# An antibody interface on the strands of a cystatin

A tyrosine on one strand of the cytoplasmic cystatin from Acari lies where the heavy and light chains of the starting antibody Fv meet the target, flanked in sequence by lysines. All structures and outcomes described here come from computation, and no binding has been measured.

Target sequence: MFASQVRPEVESRAGKTFAEFTPLKYKTQLVNGVNYFIKVRVGADQHIHIRAHKAFSGEVTFSAHQEDKSLEDEIVHFQ

Starting Fv: VH: EVQLVESGGGVVQPGRSLRLSCAASGFTFSKSVMHWVRQAPGKGPEWVAVIAADAKNKHSADSVKGRFTISRDNSFNTLYLQMNSLGPEDTAVYYCARPTENGGGLVDTDMLDFWGQGTLVTVSS VL: QSVLTQPPSVSGAPGQRVTISCTGSSSLNFFLFFFHWYQQLPGRAPKLLIFDDDERPSGVPDRFSGSKSGTSASLAITGLQTEDEAYYYCQSYDDNLSERVFGGGTKVTVL

The two are predicted to dock like this:
């Protein structure tokens, strides 16, 4: 899945290597293409949210992430 | 109380156009993503189109792309579907639908938990 | 044909358990995206029954439950009652087309 495609960039921007990178949940936002907001498990009881854009042409770009999320944190919009 | 009321359905000949309306009340329409979903007789639902709250970002199913246009008027709390070049395959009950409010209102959800009662479009020669 | 395949019908006697499967024809992304289930009584709009694979909206009895394994989702109805006779549709998201996709539906008949 494209969440795994952006893993290297997420790890680079976070300055760390995650023990795992397991997408759990997603939400979308219609833009010119689709923004995907994805809850990702990165270790035991450790989660991040990432935002990636998929153009209608199919190209995927990593946009941003939030660290220190819980499993229960709601996925909300972020820049 | 959330209400969604569709109108504008009817019987039309192939090749003709129709415009459907959906009057919304009981929620902040201007902050909600809106969908059209149709259901042919005896079949499962088929998603048709989505429009963002900004009335500018929209996306339609490949089956209707280029023929149908979703639009909205946030001043009148009304969603529209312009349907051109209608064929027999477009015969269905057309529903407007709203996803559950979440994510600060900016992100879409996959599920549709508020549906109107639908308006029937029959394309028949 | 349909990205999501459901059996056309299932049946059970009152009090029994029935299950409805929903299977994706494309396996690549189904475990990332949630399944939702709708109940449709004749002449009525679909009503959300289960969301995010296994969550129940307020007011839905706990005898309705959902589960997901790989590219397949399942709706279970326990303690089957006559009012459960309806059509049931699964729904998910196709990220290749950016479309919501529905199954063809399953008629539940109470014997």
């Amino acid at each position: 899945m494209f969440a795994s495609q952006v893993r290297p960039e997420v790890e680079s921007r976070a300055g760390k290597t995650f023990a795992e990178f397991t997408p759990l949940k997603y939400k979308t936002q219609l833009v010119n293409g689709v923004n995907y907001f994805i809850k990702v498990r990165v270790g035991a009881d450790q989660h991040i949210h990432i935002r990636a854009h998929k153009a209608f042409s199919g190209e995927v770009t990593f946009s941003a992430h939030q660290e220190d999320k819980s499993l229960e944190d709601e996925i909300v919009h972020f820049q | 109380e959330v209400q969604l009321v569709e109108s504008g359905g009817g019987v039309v000949q192939p090749g003709r156009s129709l415009r459907l309306s959906c009057a919304a009340s009981g929620f902040t329409f201007s902050k909600s993503v809106m969908h059209w979903v149709r259901q042919a007789p005896g079949k499962g639902p088929e998603w048709v189109a989505v429009i963002a709250a900004d009335a500018k970002n929209k996306h339609s199913a490949d089956s209707v792309k280029g023929r149908f246009t979703i639009s909205r008027d946030n001043s009148f709390n009304t969603l529209y579907l312009q349907m051109n070049s209608l064929g027999p395959e477009d015969t269905a009950v057309y529903y407007c639908a709203r996803p559950t409010e979440n994510g600060g209102g900016l992100v879409d959800t996959d599920m549709l938990d508020f549906w109107g009662q639908g308006t029937l479009v029959t394309v028949s020669s | 044909q349909s990205v999501l395949t459901q059996p056309p019908s299932v049946s059970g006697a009152p009090g029994q358990r029935v299950t409805i499967s929903c299977t994706g024809s494309s396996s690549l992304n189904f475990f990332l995206f949630f399944f939702h289930w709708y109940q449709q009584l004749p002449g009525r709009a679909p009503k959300l029954l289960i969301f995010d694979d296994d969550e129940r909206p307020s007011g839905v009895p706990d005898r309705f439950s959902g589960s997901k394994s790989g590219t397949s989702a399942s709706l279970a109805i326990t303690g089957l009652q006559t009012e459960d006779e309806a059509y049931y549709y699964c729904q998910s998201y196709d990220d290749n087309l950016s479309e919501r996709v529905f199954g063809g539906g399953t008629k539940v008949t109470v014997l």

Numbering is sequential along each chain and follows no antibody scheme. Antibody residues are marked heavy or light, and all others belong to the target.

The tyrosine, Y26, hydrogen-bonds to heavy D110 and lies against light F33, light F34 and light Y93. Around it, CDR-H3 covers K27, T28, F37 and H77, CDR-H2 meets L30, V31 and F56, and CDR-L3 reaches Y36 and K54. Each candidate is built from the best design so far and compared with it, and its mutations are carried forward only if the predicted effect is positive.

## The heavy-chain loops along K27 to V31

The first candidate carries heavy A52→Y, and the predicted effect is strongly negative. The CDR-H2 alanine only grazes L30, and with tyrosine in its place the complex cannot be modelled reliably. There may be too little room for an aromatic ring.

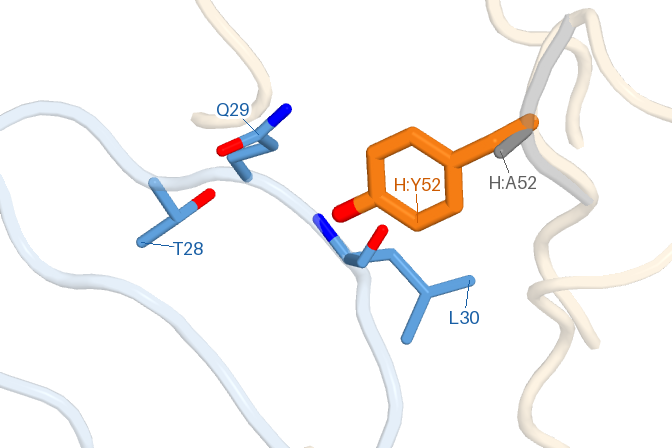
Heavy A52→Y is laid onto the earlier pose near T28, Q29 and L30, with the old side chain gray, the new one orange and target residues blue. These views use one predicted model apiece and draw its polar contacts as dashes; a bond that most other predictions lack is treated as absent in the text.

Combining heavy N102→A, heavy L106→V and light S98→K has a strongly negative predicted effect. Beforehand, heavy N102 rests on K27 and heavy L106 on H77, while light S98 brushes V34, Y36 and F56. Shortening both CDR-H3 side chains could remove useful packing, but no dependable binding arrangement emerges, and the mutations cannot be judged separately.

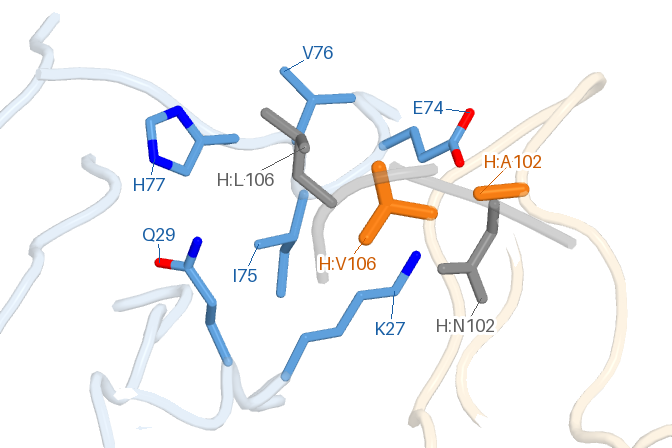
Heavy L106→V and heavy N102→A are overlaid on the earlier pose beside K27, Q29 and E74 to H77.

For heavy A52→V, heavy H59→M and light F33→W, the predicted effect is also strongly negative. The original residues sit at the edge of L30, on F56, and against Y26 and Y36, respectively, and the candidate's placement is uncertain. Both enlargements of heavy A52 fare badly, which fits a tight space, although either companion mutation could be responsible here.

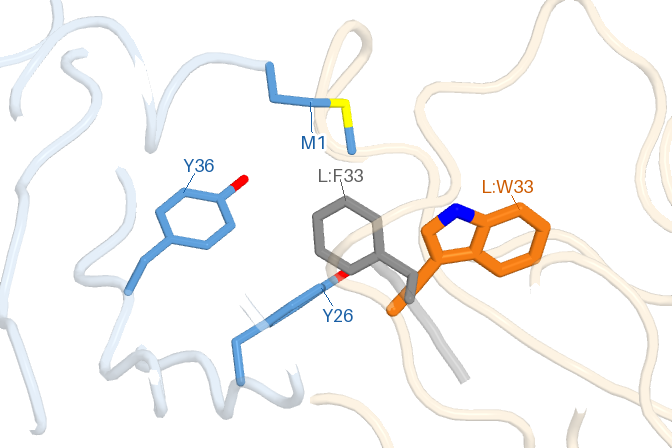
Light F33→W is shown with M1, Y26 and Y36.

Heavy N57→P together with heavy D108→E gives a positive predicted effect, and this candidate becomes the best design so far. Proline keeps the asparagine's packing on L30 and V31, where its nonpolar ring plausibly suits the aliphatic side chains. Glutamate preserves the main-chain pairing with T28 and adds further hydrogen bonding to that residue. Elsewhere, light S98 settles against F56. This comparison alone cannot divide the credit.

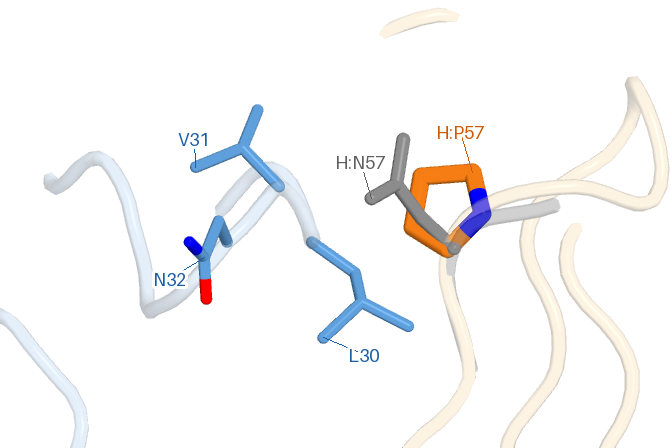
Heavy N57→P is shown beside L30, V31 and N32.

## CDR-L1 and the CDR-H3 pairing with T28

The predicted effect of light L32→T, light E55→A and light D95→N is strongly negative. Threonine gives up the leucine's packing on P23. Asparagine retains the backbone hydrogen bond to K54 but, being uncharged, loses the aspartate's salt bridge. Light position 55 makes no stable contact in either form. In CDR-H3, heavy V107 leaves K27, F37 and H77, while heavy L106 moves onto K27, F37 and V76. Either the local losses or this shift could explain the result.

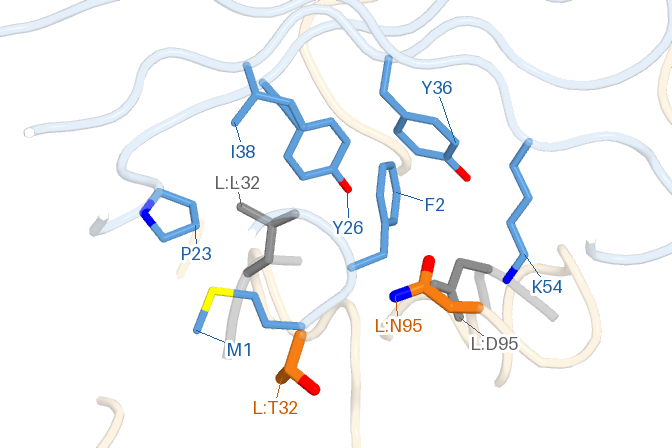
Light D95→N and light L32→T appear with P23, Y26, Y36 and K54.

On its own, light L32→F is about neutral in predicted effect and is not kept. Phenylalanine holds the leucine's contact with P23 and extends to Y26. The position seems to accept a larger hydrophobic side chain without rewarding the added contact.

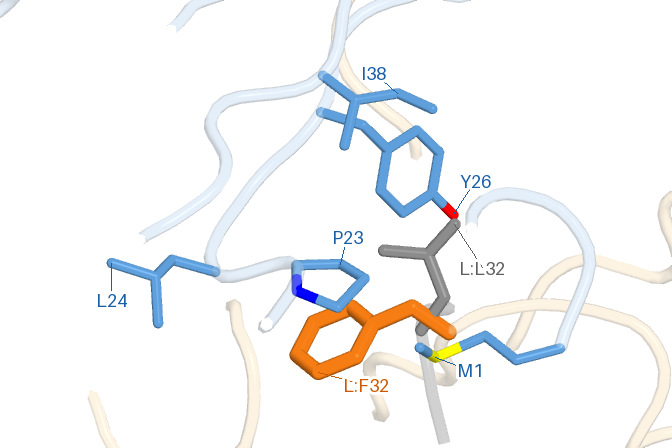
Light L32→F is shown among M1, P23, L24, Y26 and I38.

Pairing heavy E108→D with light N29→I has a negative predicted effect. The shorter acid loses the hydrogen bonding to T28 and merely skims K27, and heavy V107 comes away from F37. Neither asparagine nor isoleucine at light position 29 holds a lasting contact, although light F30 gains a main-chain hydrogen bond with M1. The contacts point to CDR-H3 as the likelier cause.

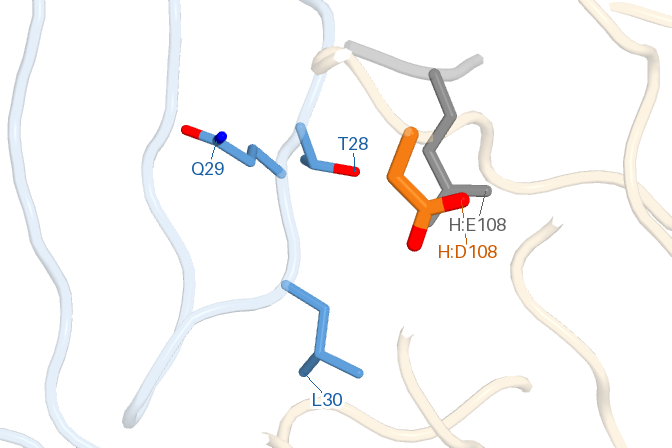
Heavy E108→D is shown with T28, Q29 and L30.

With light N29→Y alone, the predicted effect is strongly negative. Tyrosine reaches M1, where the asparagine has no persistent contact, and light F31 gains A3, while light S98 loses F56. These changes do not readily explain so large a decline, but they show that more contact with the target's N-terminus need not improve a design.

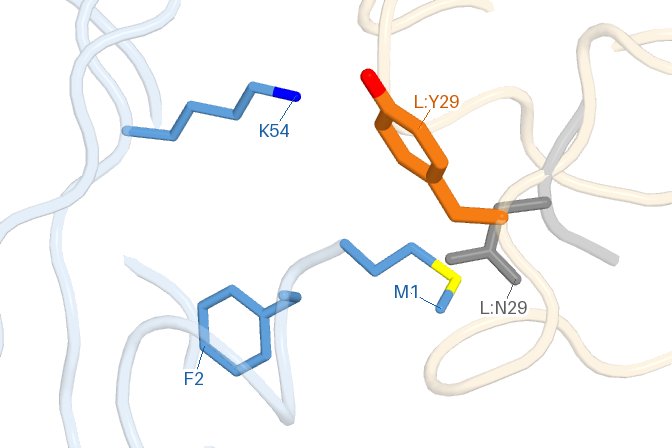
Light N29→Y appears with M1, F2 and K54.

Heavy E108→D, now by itself, produces a negative predicted effect. Aspartate lies against K27 and forms a salt bridge with it, but the hydrogen bonding to T28 disappears, as does the contact of light S98 with F56. This isolates an advantage of glutamate over aspartate in this background. Aspartate does pair with T28 in the starting design, so it may simply hold that arrangement less reliably.

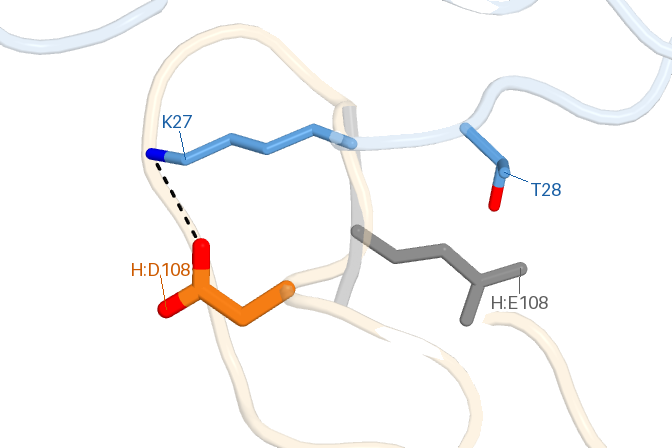
Heavy E108→D is shown beside K27 and T28.

When heavy E108→D is joined by light N29→I and light L32→F, the predicted effect remains negative. Aspartate again trades T28 for a salt bridge with K27, and heavy L106 displaces heavy V107 from K27 and F37. The isoleucine only brushes M1, and the phenylalanine adds Y26 to its P23 contact. The light-chain mutations apparently fail to offset the aspartate.

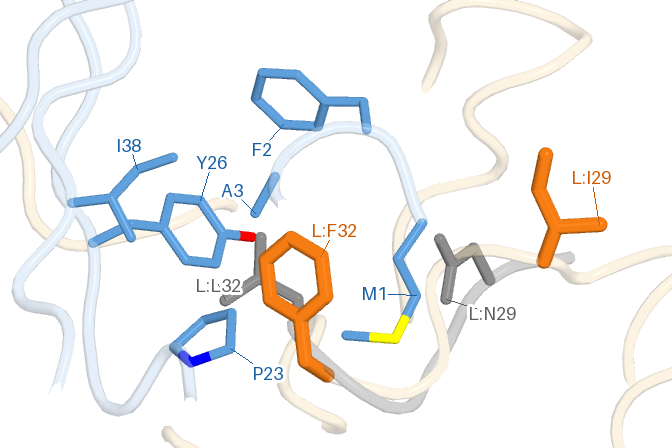
Light L32→F and light N29→I are shown with M1 to A3, P23, Y26 and I38.

## Around Y26, K27 and L30

A candidate with heavy D110→S, light D95→N and light N96→L shows a strongly negative predicted effect. Serine loses both the hydrogen bond and the packing that heavy D110 makes with Y26, perhaps because it is too short. Light N95 keeps the backbone bond to K54 and gains a hydrogen bond to Y36, but forfeits the salt bridge. Light position 96 stays at the fringe of K54, and heavy V107 again gives way to heavy L106. Losing either acid could matter.

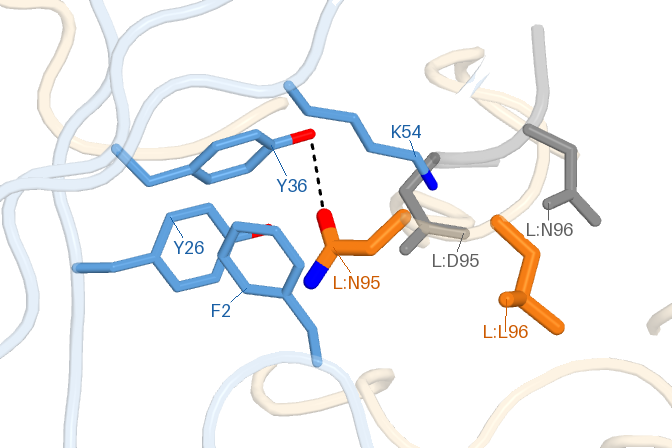
Light D95→N and light N96→L appear with F2, Y26, Y36 and K54.

Heavy P57→R with heavy G103→Y is negative in predicted effect. Arginine keeps the proline's contacts with L30 and V31 and hydrogen-bonds to the L30 backbone. Tyrosine lies on K27, whereas the glycine hardly reaches E74. Heavy H59 replaces heavy V50 against L30, light L32 gains F2, and light S98 loses F56. The mutated residues gain contacts, so the cost may lie in loop shape, which proline and glycine both strongly influence.

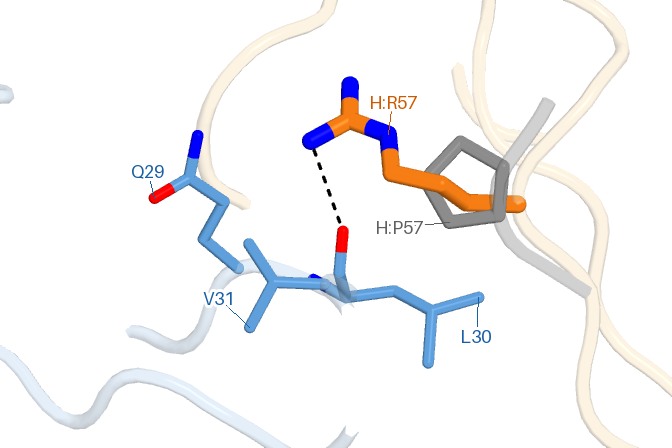
Heavy P57→R is shown with Q29, L30 and V31.

For light F34→M the predicted effect is positive, and methionine joins the best design so far. Both side chains lie against K25 and Y26, so the contacts alone do not explain the gain. A flexible thioether side chain may fit the lysine's aliphatic stem and the tyrosine ring better than a rigid phenyl group does.

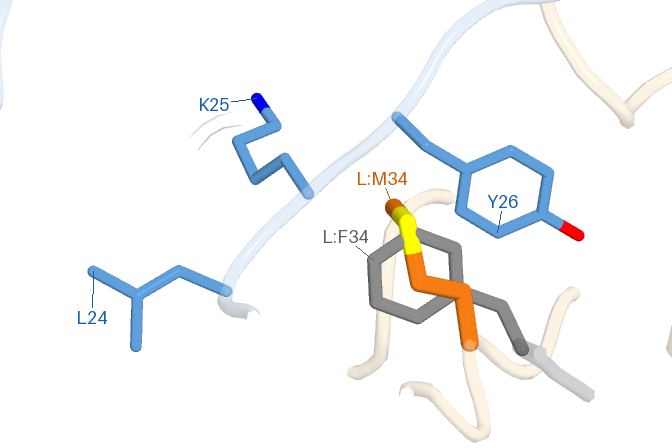
Light F34→M is shown beside L24, K25 and Y26.

Heavy T109→S has a strongly negative predicted effect. Threonine rests on K27, while serine makes only glancing contact with Y26 and T28. Heavy V107 loses K27, F37 and H77, heavy L106 takes over K27 and F37, and heavy A52 closes on L30. Since the mutation removes only a methyl group, the threonine's branching probably helps to hold CDR-H3 in position.

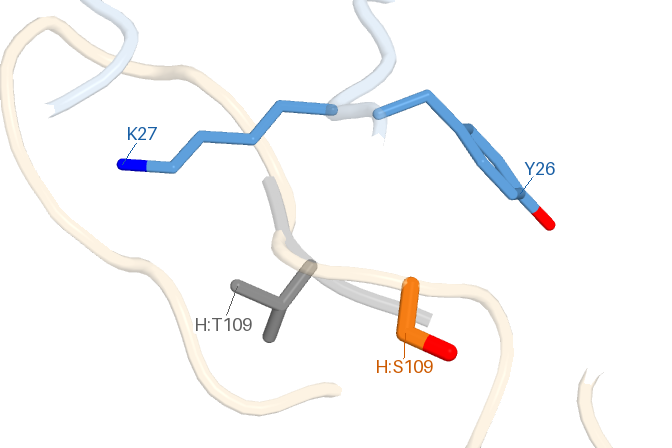
Heavy T109→S appears with Y26 and K27.

## CDR-L3 at K54 and F56, and the neighbouring loops

Introducing heavy P57→L and light D95→L yields a strongly negative predicted effect. Heavy L57 touches V31 and N32 but abandons L30. Light L95 keeps Y36 and gains F2, while losing both the salt bridge and the backbone bond to K54. Heavy N102 and heavy T109 also leave K27, and light F31 leaves I38. Every candidate that replaces light D95 fares badly, suggesting that the acid matters, though it is never changed alone.

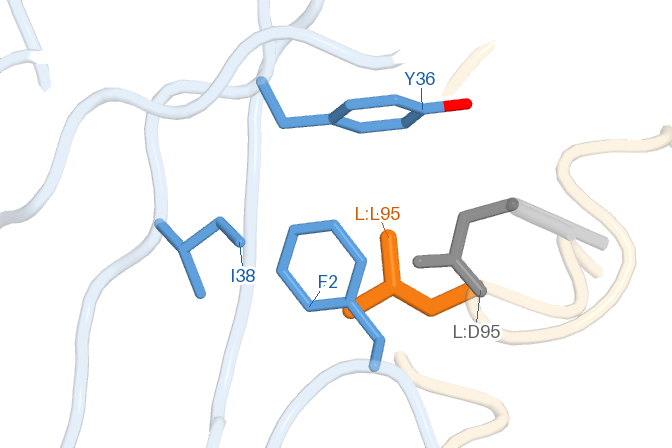
Light D95→L is shown with F2, Y36 and I38, with the old binder laid onto the new pose.

The predicted effect is strongly negative for light F30→Y, light L32→F and light S98→R. Tyrosine loses the faint contact of light F30 with M1. Light L32 by now spans P23 to Y26, whereas the phenylalanine meets only F2 and P23. Arginine stays on F56 and hydrogen-bonds to its backbone, but may place an unwelcome positive charge near K54. Heavy N102 also leaves K27, and heavy L106 again displaces heavy V107, so no single cause stands out.

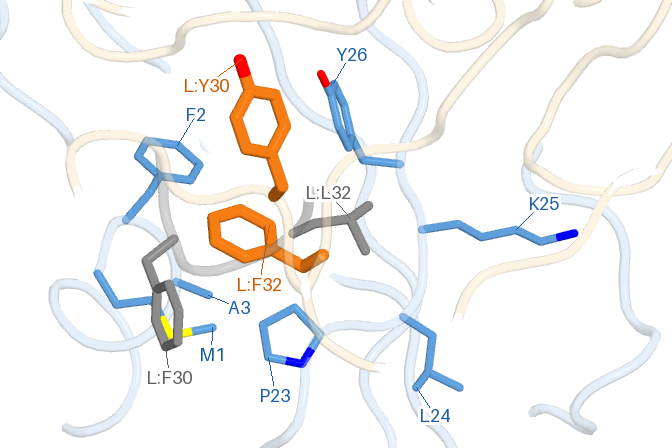
Light L32→F and light F30→Y appear with M1 to A3 and P23 to Y26.

Together, heavy E108→T, light L32→F and light S98→F have a positive predicted effect, and all are kept. Threonine maintains the main-chain pairing with T28, which therefore needs no acidic side chain. Light F32 covers P23 to Y26 as the leucine does. Light F98 extends the serine's F56 contact to V34 and K54, a patch with nonpolar surface suited to a ring. Heavy V50 loses L30, and light F31 loses I38. The broader packing of light F98 is a plausible source of the gain, but no candidate isolates it.

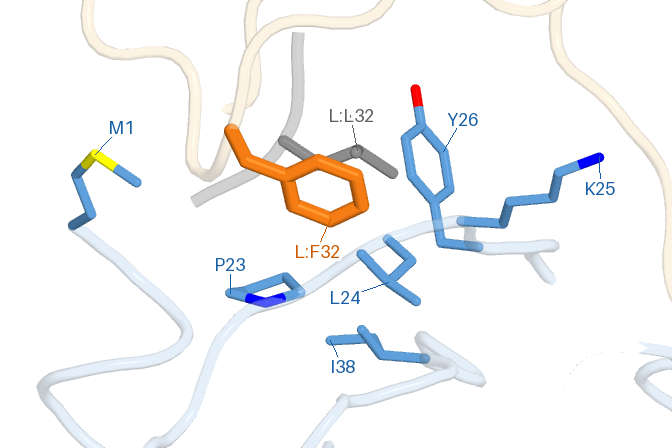
Light L32→F is shown with M1, P23 to Y26 and I38.

## The interface as a whole

This last candidate is the best overall, with a strongly positive predicted effect relative to the start. It carries heavy N57→P, heavy D108→T, light L32→F, light F34→M and light S98→F, and its interface is modelled with confidence.

Final Fv: VH: EVQLVESGGGVVQPGRSLRLSCAASGFTFSKSVMHWVRQAPGKGPEWVAVIAADAKPKHSADSVKGRFTISRDNSFNTLYLQMNSLGPEDTAVYYCARPTENGGGLVTTDMLDFWGQGTLVTVSS VL: QSVLTQPPSVSGAPGQRVTISCTGSSSLNFFFFMFHWYQQLPGRAPKLLIFDDDERPSGVPDRFSGSKSGTSASLAITGLQTEDEAYYYCQSYDDNLFERVFGGGTKVTVL

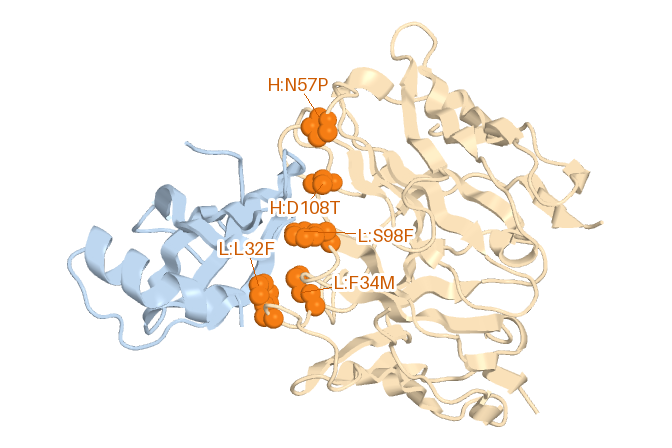
The final complex is shown with the target pale blue, the binder pale orange and the side chains that differ from the start as orange spheres.

The predictions favor a binder that holds the strand from P23 to T28 with both chains. In CDR-H3, this means heavy V107 on K27, F37 and H77, a branched heavy T109 on K27, and heavy D110 hydrogen-bonded to Y26. Heavy position 108 does best when its backbone pairs with T28, as it does with glutamate or threonine. From the light chain, the models prefer methionine to phenylalanine at position 34 and accept leucine or phenylalanine at position 32, while light D52 and light E55 form salt bridges with K25 in the final complex.

At the edges, the favored design places heavy P57 on L30 and V31, light Y93 on Y36, an acidic light D95 by K54, and an aromatic light F98 across V34, K54 and F56. The predictions argue against tyrosine at heavy position 52 or light position 29, aspartate at heavy position 108, and serine at heavy position 109. Less certainly, because the evidence comes from combined mutations, they disfavor removing the acid of heavy D110 or light D95, or placing a basic residue at light position 98. They also consistently disfavor candidates in which heavy L106 takes the place of heavy V107, whatever contacts are gained in exchange.